Tuning a minibinder against an EfeO-type cupredoxin-like protein

We began with a 79-residue minibinder that laid two helices across a largely loop-built surface of its target, an EfeO-type cupredoxin-like domain-containing protein from Candidatus Magasanikbacteria. Every structure and every effect on binding described here was computed rather than measured.

The target, possibly one domain of the protein: MPSVSDVFAKAPQTSSTAPKNVLNEQGKQIVTMTAKGFQYTLTSAATIKAGVPTTLIVDDQGIQGCGIFLASRGLIDSFVELKLGKNTIDLGTPKAGTYKITCSMGMVAPVTLHIQ

The starting design: DKKLDKELEKLLKKMVRAYKEEKEYYNEDSEEFLEEFEKRLREMLEWYLEKILGKKEKKKIKKIAKKQVKKFRKLVKKL

A model of the two together, with the target as the first chain:
Amino acid sequence: MPSVSDVFAKAPQTSSTAPKNVLNEQGKQIVTMTAKGFQYTLTSAATIKAGVPTTLIVDDQGIQGCGIFLASRGLIDSFVELKLGKNTIDLGTPKAGTYKITCSMGMVAPVTLHIQ
Amino acid sequence: DKKLDKELEKLLKKMVRAYKEEKEYYNEDSEEFLEEFEKRLREMLEWYLEKILGKKEKKKIKKIAKKQVKKFRKLVKKL
């Protein structure tokens, strides 16, 4: 029993994920999330700095329903139609606040982003 | 304008597809579900049109959104 567990303990990890929520290349904040089925999932930190140039990267892995139209009142001026794969959305330099990311019709359970 | 009509047609087709997917996911076939979806679609369309036409065009925006929701219902009923 232990020998079988040892053999498989180092299964290969193949992961291709968007960058986590860190300052990047030129001091930009990167927020990442996935869109799949009927939900959005935040894959970077939920709390980020206000007043820093910020980019949202949404990886559409097969979003369905209204989730194809991503929206965030106060954070994004209009809804954004997602395309399969990576979607890069410029958030400018967001002000402090609590923002919800959902679909244009509010049917997707919101992802909460705290900017402070 | 013909460009706006084409964009609205594309949007409506995508929303018909979205409605089908939501209906299947929630296992919901009621008139009440359709009416709620249409209400939210109307609000989404008004937001979209406000950005394109400007806030001053409120009557025009509401008229277009109402017509588009009627078109949406016709498309859904063909299913």

The binder's first helix ran from the target's Phe69 and Glu81, past Gly65, to Phe38. Its second helix crossed the target's Met107 and Met105 and continued to Phe79 and Asp77. Each variant was made from the running best, initially this design, and compared with it.

1. We first saw K14R with L41I. Binder Lys14 lay against target Phe69 and formed a salt bridge with Glu81, near the like-charged Lys83; binder Leu41 grazed target Met105. The result was a predicted loss. Arginine kept the bridge and added target Ile68, and isoleucine stayed peripheral, but binder Met15 left target Met105, perhaps reflecting disturbed packing.

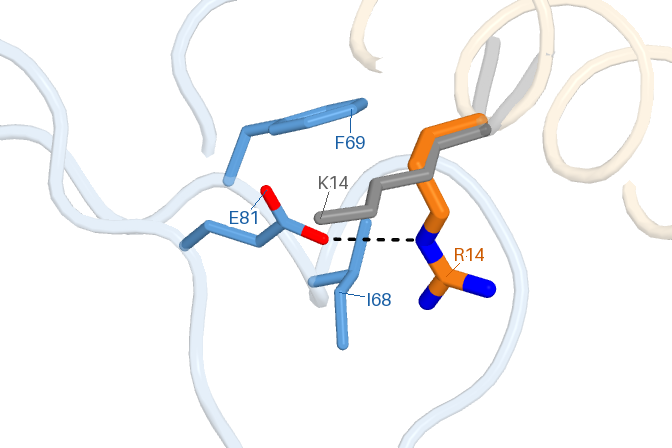
K14R beside target Ile68, Phe69 and Glu81, with the old binder overlaid on the new pose, the old side chain gray, the new orange and the target residues blue. The close-ups each come from a single predicted structure, whose polar contacts are dashed; the description keeps to bonds found in a majority of the models.

2. Next came Y25K and L79Q. Binder Tyr25 rested on target Phe38, while binder Leu79 had no lasting contact. The prediction was essentially unchanged, and the pair was not kept. Lysine still met Phe38, probably through the hydrocarbon part of its side chain, and glutamine stayed off the interface.

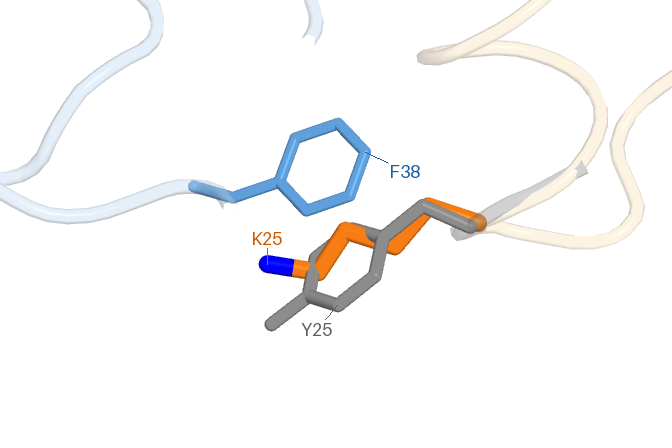
Y25K beside target Phe38.

3. E21W and E22P replaced neighboring glutamates. Binder Glu21 touched target Phe38 and Gln64 and hydrogen-bonded to the Gly65 backbone; binder Glu22 touched target Phe38, Gly65 and Met107 and bonded to the Cys66 backbone. The calculation strongly disfavored the variant. No reliable placement emerged, though helix distortion by proline and removal of both carboxylates were plausible causes.

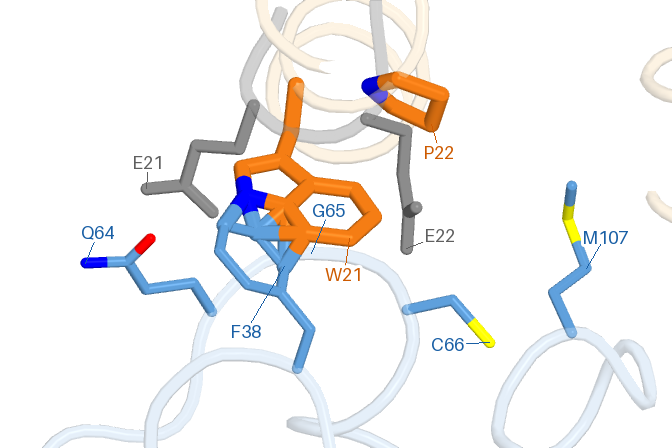
E21W and E22P with target Phe38, Gln64, Gly65, Cys66 and Met107.

4. L11M and F37L altered binder Leu11, which sat on target Phe69, and binder Phe37, which covered target Met105 and Met107. A large predicted loss followed. Both replacements kept those partners, and methionine added target Phe79, but binder Met15, Glu21 and Met44 shed contacts. Preserving greasy character while changing shape apparently was not enough.

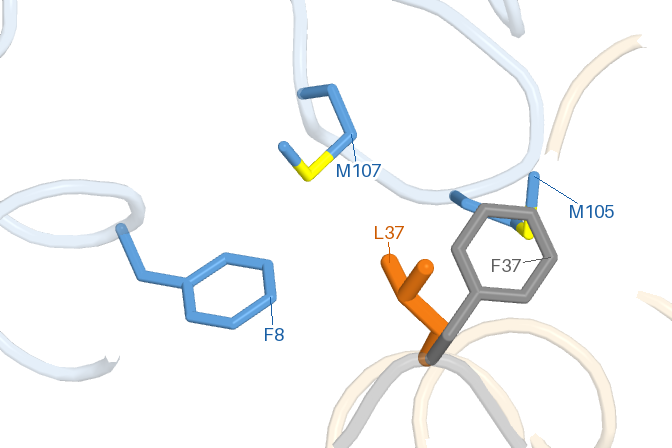
F37L among target Phe8, Met105 and Met107, with the old binder overlaid.

5. K14R was paired with F33Y. Binder Lys14 met target Phe69 and Glu81, and binder Phe33 leaned on target Met107. This combination was disfavored by the calculation. The salt bridge and the Phe69 and Met107 packing survived, so the contacts offered little explanation.

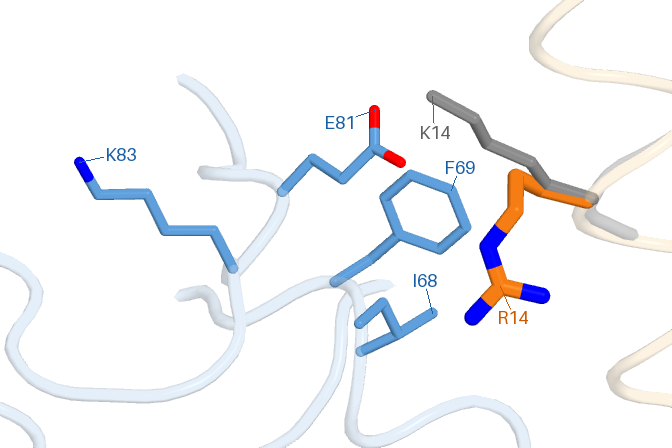
K14R near target Ile68, Phe69, Glu81 and Lys83.

6. Y25F and F33L changed the binder rings lying on target Phe38 and Met107, respectively. The predicted loss was large. Phenylalanine still reached Phe38, whereas leucine made no persistent contact. That suggested a need for a ring's reach at position 33, although the missing tyrosine hydroxyl was not tested separately.

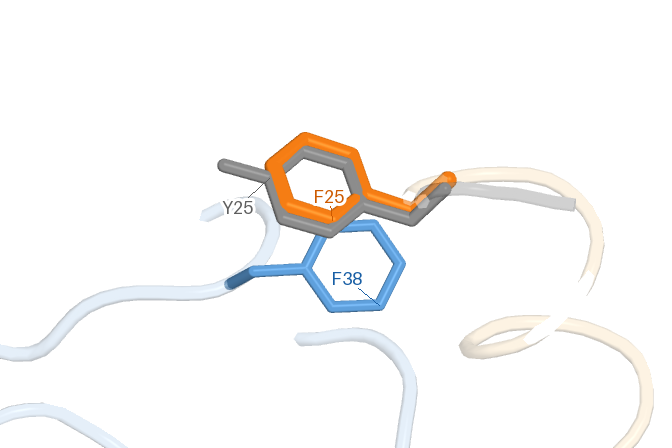
Y25F against target Phe38.

7. F37Q and R40F came together. Binder Phe37 spanned target Met105 and Met107, while binder Arg40 lay along Met105 and hydrogen-bonded to its backbone. The variant was heavily disfavored by the calculation. Glutamine retained only Met107, and the new phenylalanine touched target Met105 and Gly106 without the bond. Binder Met15 and Met44 also left Met105, so a poorer fit around that methionine was a likely cause.

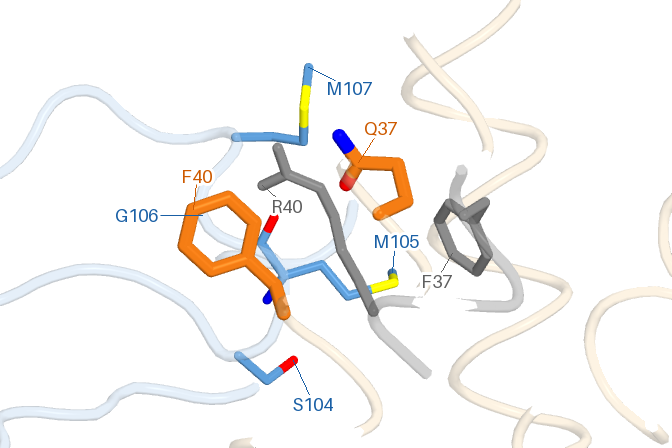
R40F and F37Q along target Ser104, Met105, Gly106 and Met107.

8. M15E and Y25K put charges where binder Met15 had touched target Phe69 and Met105, and binder Tyr25 target Phe38. They brought a large predicted loss. The binder shifted: glutamate kept only Phe69, lysine stayed on Phe38, and binder Trp47 lost its hydrogen bond to the target's Asp77 backbone. Since Y25K had been tolerated earlier, the likelier problem was a carboxylate in nonpolar surroundings.

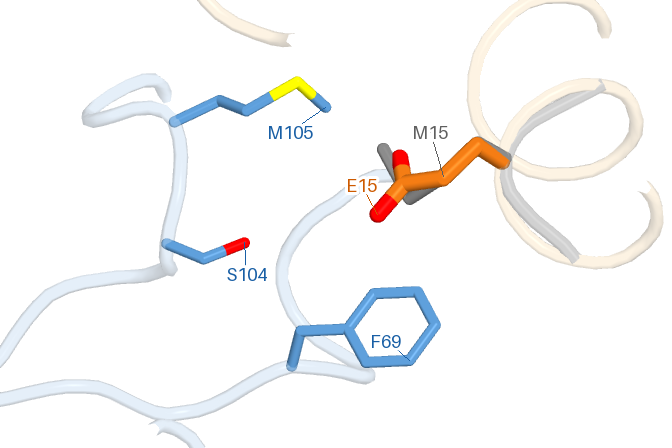
M15E near target Phe69, Ser104 and Met105, with the old binder overlaid.

9. E21S and Y48F involved binder Glu21, at target Phe38, Gln64 and Gly65, and binder Tyr48, on target Phe79. The calculation disfavored them. Phenylalanine preserved the Phe79 contact, but serine kept only Phe38. It was probably too short to bond to the Gly65 backbone, though either substitution could have contributed.

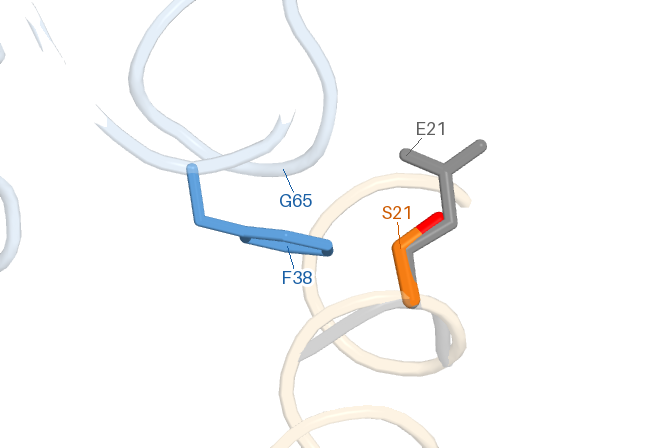
E21S beside target Phe38 and Gly65, with the old binder overlaid.

10. L11E and Y26R replaced binder Leu11, on target Phe69, and binder Tyr26, which only brushed target Met107. Here we saw a predicted loss. Arginine packed against Met107 and bonded to its backbone, but glutamate left Phe69 and sat near target Glu81. Charge repulsion and lost packing may have outweighed the new bond.

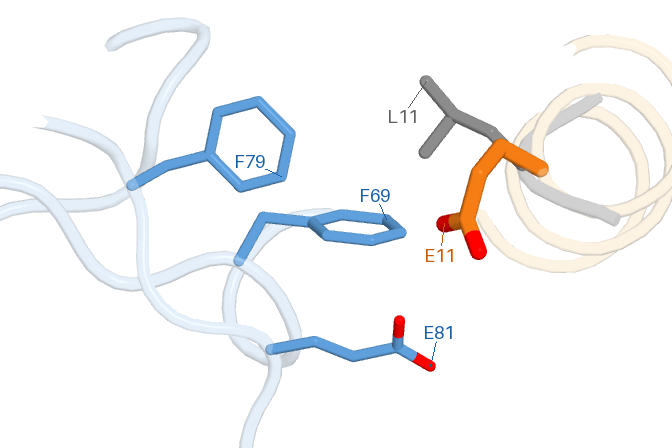
L11E near target Phe69, Phe79 and Glu81.

11. Y26D and L41F changed binder residues that had only skimmed target Met107 and Met105, respectively. The calculation was about neutral, and the running best stood. Aspartate reached target Val7, and binder Phe33 and Glu36 found target Phe8, while the new phenylalanine remained marginal. Extra contacts did not by themselves amount to a predicted gain.

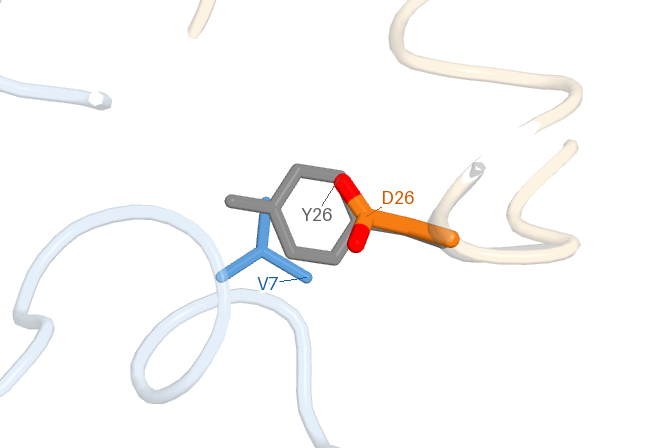
Y26D beside target Val7, with the old binder overlaid.

12. E21H accompanied L41F. Binder Glu21 had engaged target Phe38, Gln64 and Gly65, with binder Leu41 at the fringe of target Met105. The outcome was a predicted loss. Histidine kept Phe38 and the Gly65 backbone bond but missed Gln64. With L41F tolerated in the previous pairing, this hinted that glutamate offered more than that bond alone.

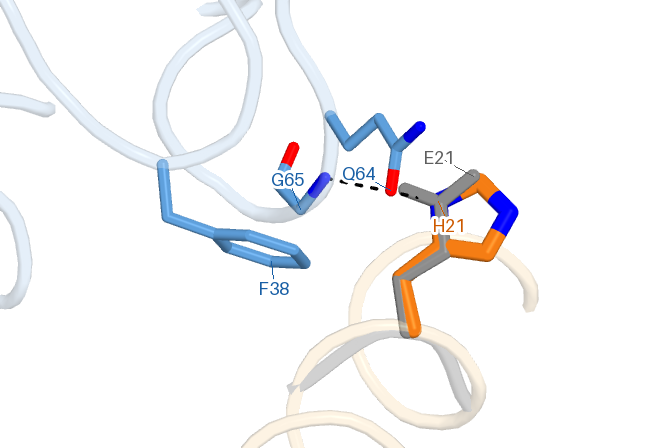
E21H near target Phe38, Gln64 and Gly65, with the old binder overlaid.

13. L11I and M44W altered binder Leu11, against target Phe69, and binder Met44, nestled among target Phe69, Phe79, Ser104 and Met105. The calculation sharply disfavored the pair. The complex could not be modelled with confidence. A rigid tryptophan might have crowded a site suited to flexible methionine, but isoleucine's share remained unknown.

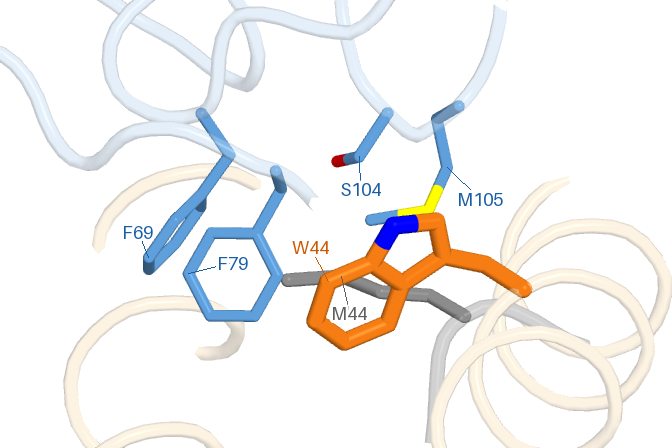
M44W among target Phe69, Phe79, Ser104 and Met105.

14. M15V and F37Y changed binder Met15, touching target Phe69 and Met105, and binder Phe37, touching target Met105 and Met107. This gave a predicted gain, and both substitutions entered the running best. Valine retained Phe69 and tyrosine retained Met105, while binder Glu22 added packing against target Cys66. Keeping a nonpolar side chain and a ring may have allowed a better fit, but the contacts did not clearly explain the gain or apportion it.

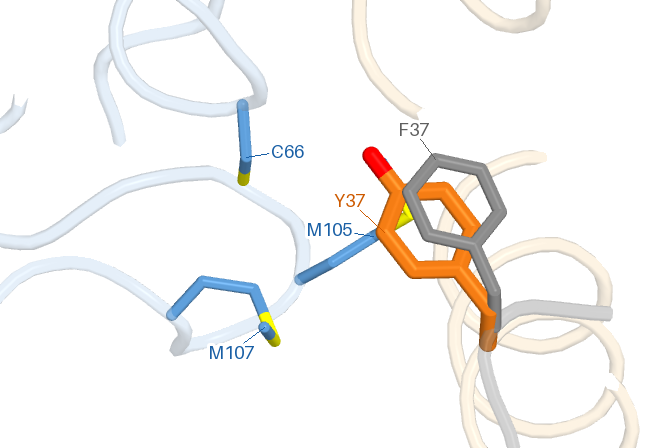
F37Y beside target Cys66, Met105 and Met107.

15. On that background came Y37L and R40Y. Binder Tyr37 and Arg40 both rested on target Met105, with the arginine bonded to the backbone of target Met105 and Gly106. The predicted loss was large, and no dependable binding arrangement was found. As in variant 7, removing the ring and the arginine together probably undermined the fit to this loop.

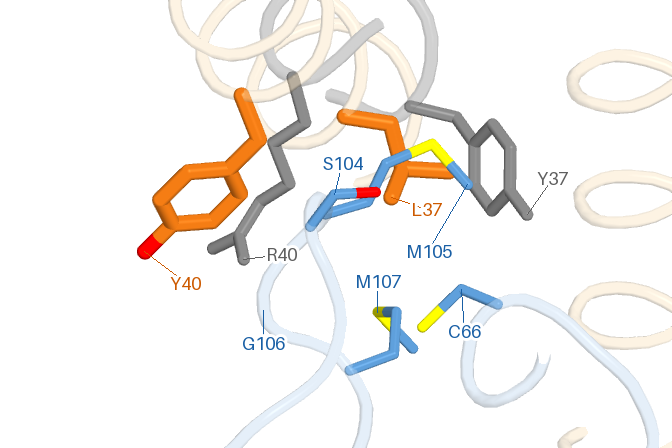
R40Y and Y37L with target Cys66, Ser104, Met105, Gly106 and Met107.

16. E21Y and M44P replaced binder Glu21, at target Phe38, Gln64 and Gly65, and binder Met44, among target Phe69, Phe79, Ser104 and Met105. They were strongly disfavored by the calculation. The placement was too uncertain to read contacts from. Proline, which cannot donate a backbone hydrogen bond, may have disrupted the second helix, and tyrosine may have added to the cost.

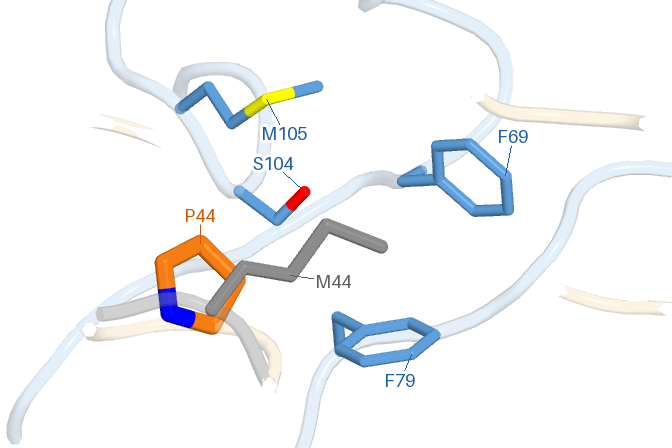
M44P among target Phe69, Phe79, Ser104 and Met105, with the variant overlaid on the earlier design's pose.

17. E22D was combined with E28M. Binder Glu22 touched target Phe38, Gly65, Cys66 and Met107 and bonded to the Cys66 backbone; binder Glu28, in a loop, had no regular partner. The calculation favored this variant, which became the running best. Aspartate preserved the bond and the Gly65 and Met107 contacts, while methionine reached target Ser3 and Val4. A shorter, less flexible acid, the added loop packing, or both could have helped.

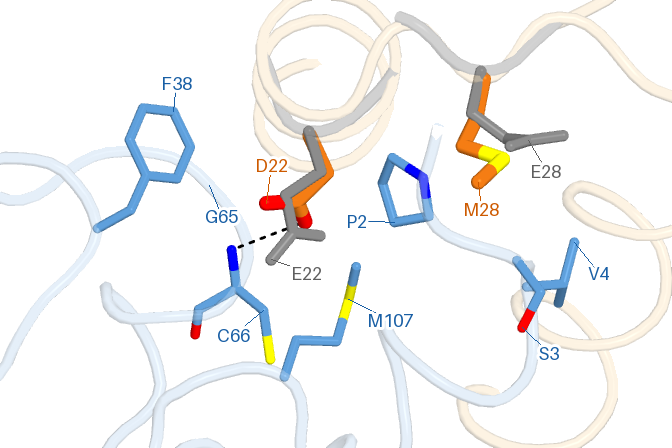
E22D and E28M near target Ser3, Val4, Gly65, Cys66 and Met107, with the old binder overlaid.

18. N27V and Y48V changed binder Asn27, which grazed target Met1, and binder Tyr48, which lay on target Phe79. A large predicted loss resulted. Binder Val27 found no stable partner, and although Val48 still met Phe79, the binder moved. Its Asp22 left target Met107, and its Trp47 lost the bond to target Asp77. The ring may have braced the interface, or asparagine may have shaped the loop.

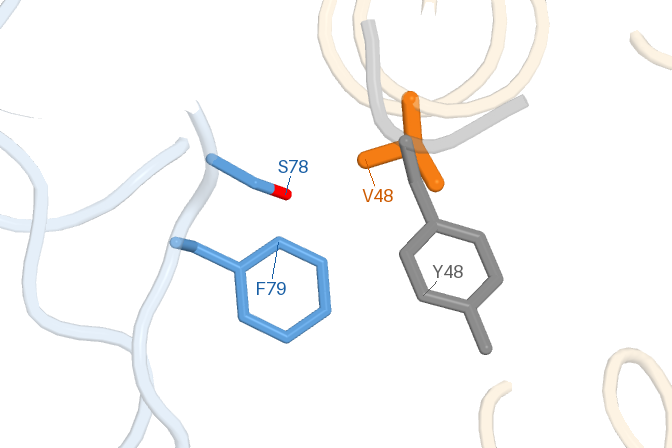
Y48V beside target Ser78 and Phe79.

The best design overall was variant 17, carrying M15V, E22D, E28M and F37Y. The calculation favored it over the start, and its interface was confidently predicted.

The final design: DKKLDKELEKLLKKVVRAYKEDKEYYNMDSEEFLEEYEKRLREMLEWYLEKILGKKEKKKIKKIAKKQVKKFRKLVKKL

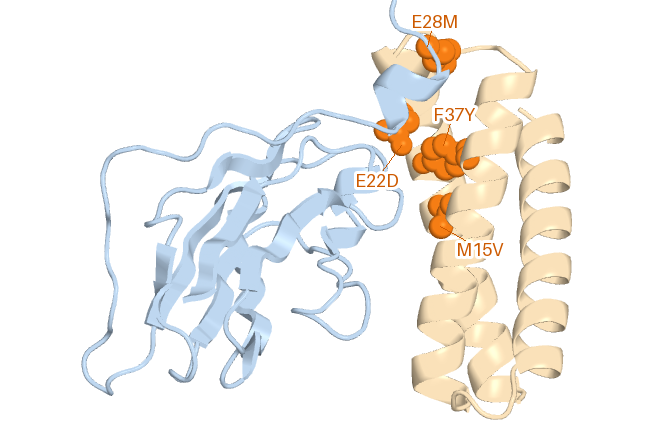
The whole final complex, with the target pale blue, the binder pale orange and the side chains that differ from the start as orange spheres.

So what did this target want? Substitutions came in pairs, so preferences at single positions remained inferences. The predictions favored nonpolar cover for target Phe69, supplied by binder Leu11, Val15 and the flexible Met44. Around target Met105 and Met107, they favored aromatic rings at binder positions 33 and 37, with Arg40 donating a hydrogen bond to the target backbone. At target Gly65 and Cys66, they favored acidic side chains able to bond to the backbone, the binder's Glu21 and Asp22.

At one edge, the favored design kept binder Tyr48 and the never-substituted Trp47 against target Phe79, with salt bridges from binder Lys14 and Lys51 to target Glu81 and Asp77. At the other, binder Tyr26 and Met28 met the target's N-terminal segment. The predictions disfavored variants that put acids at binder positions 11 or 15, arginine at 14, proline in either contact helix or tryptophan at 44, as well as those that replaced Glu21 or Arg40 or gave up the rings at 33, 37 or 48.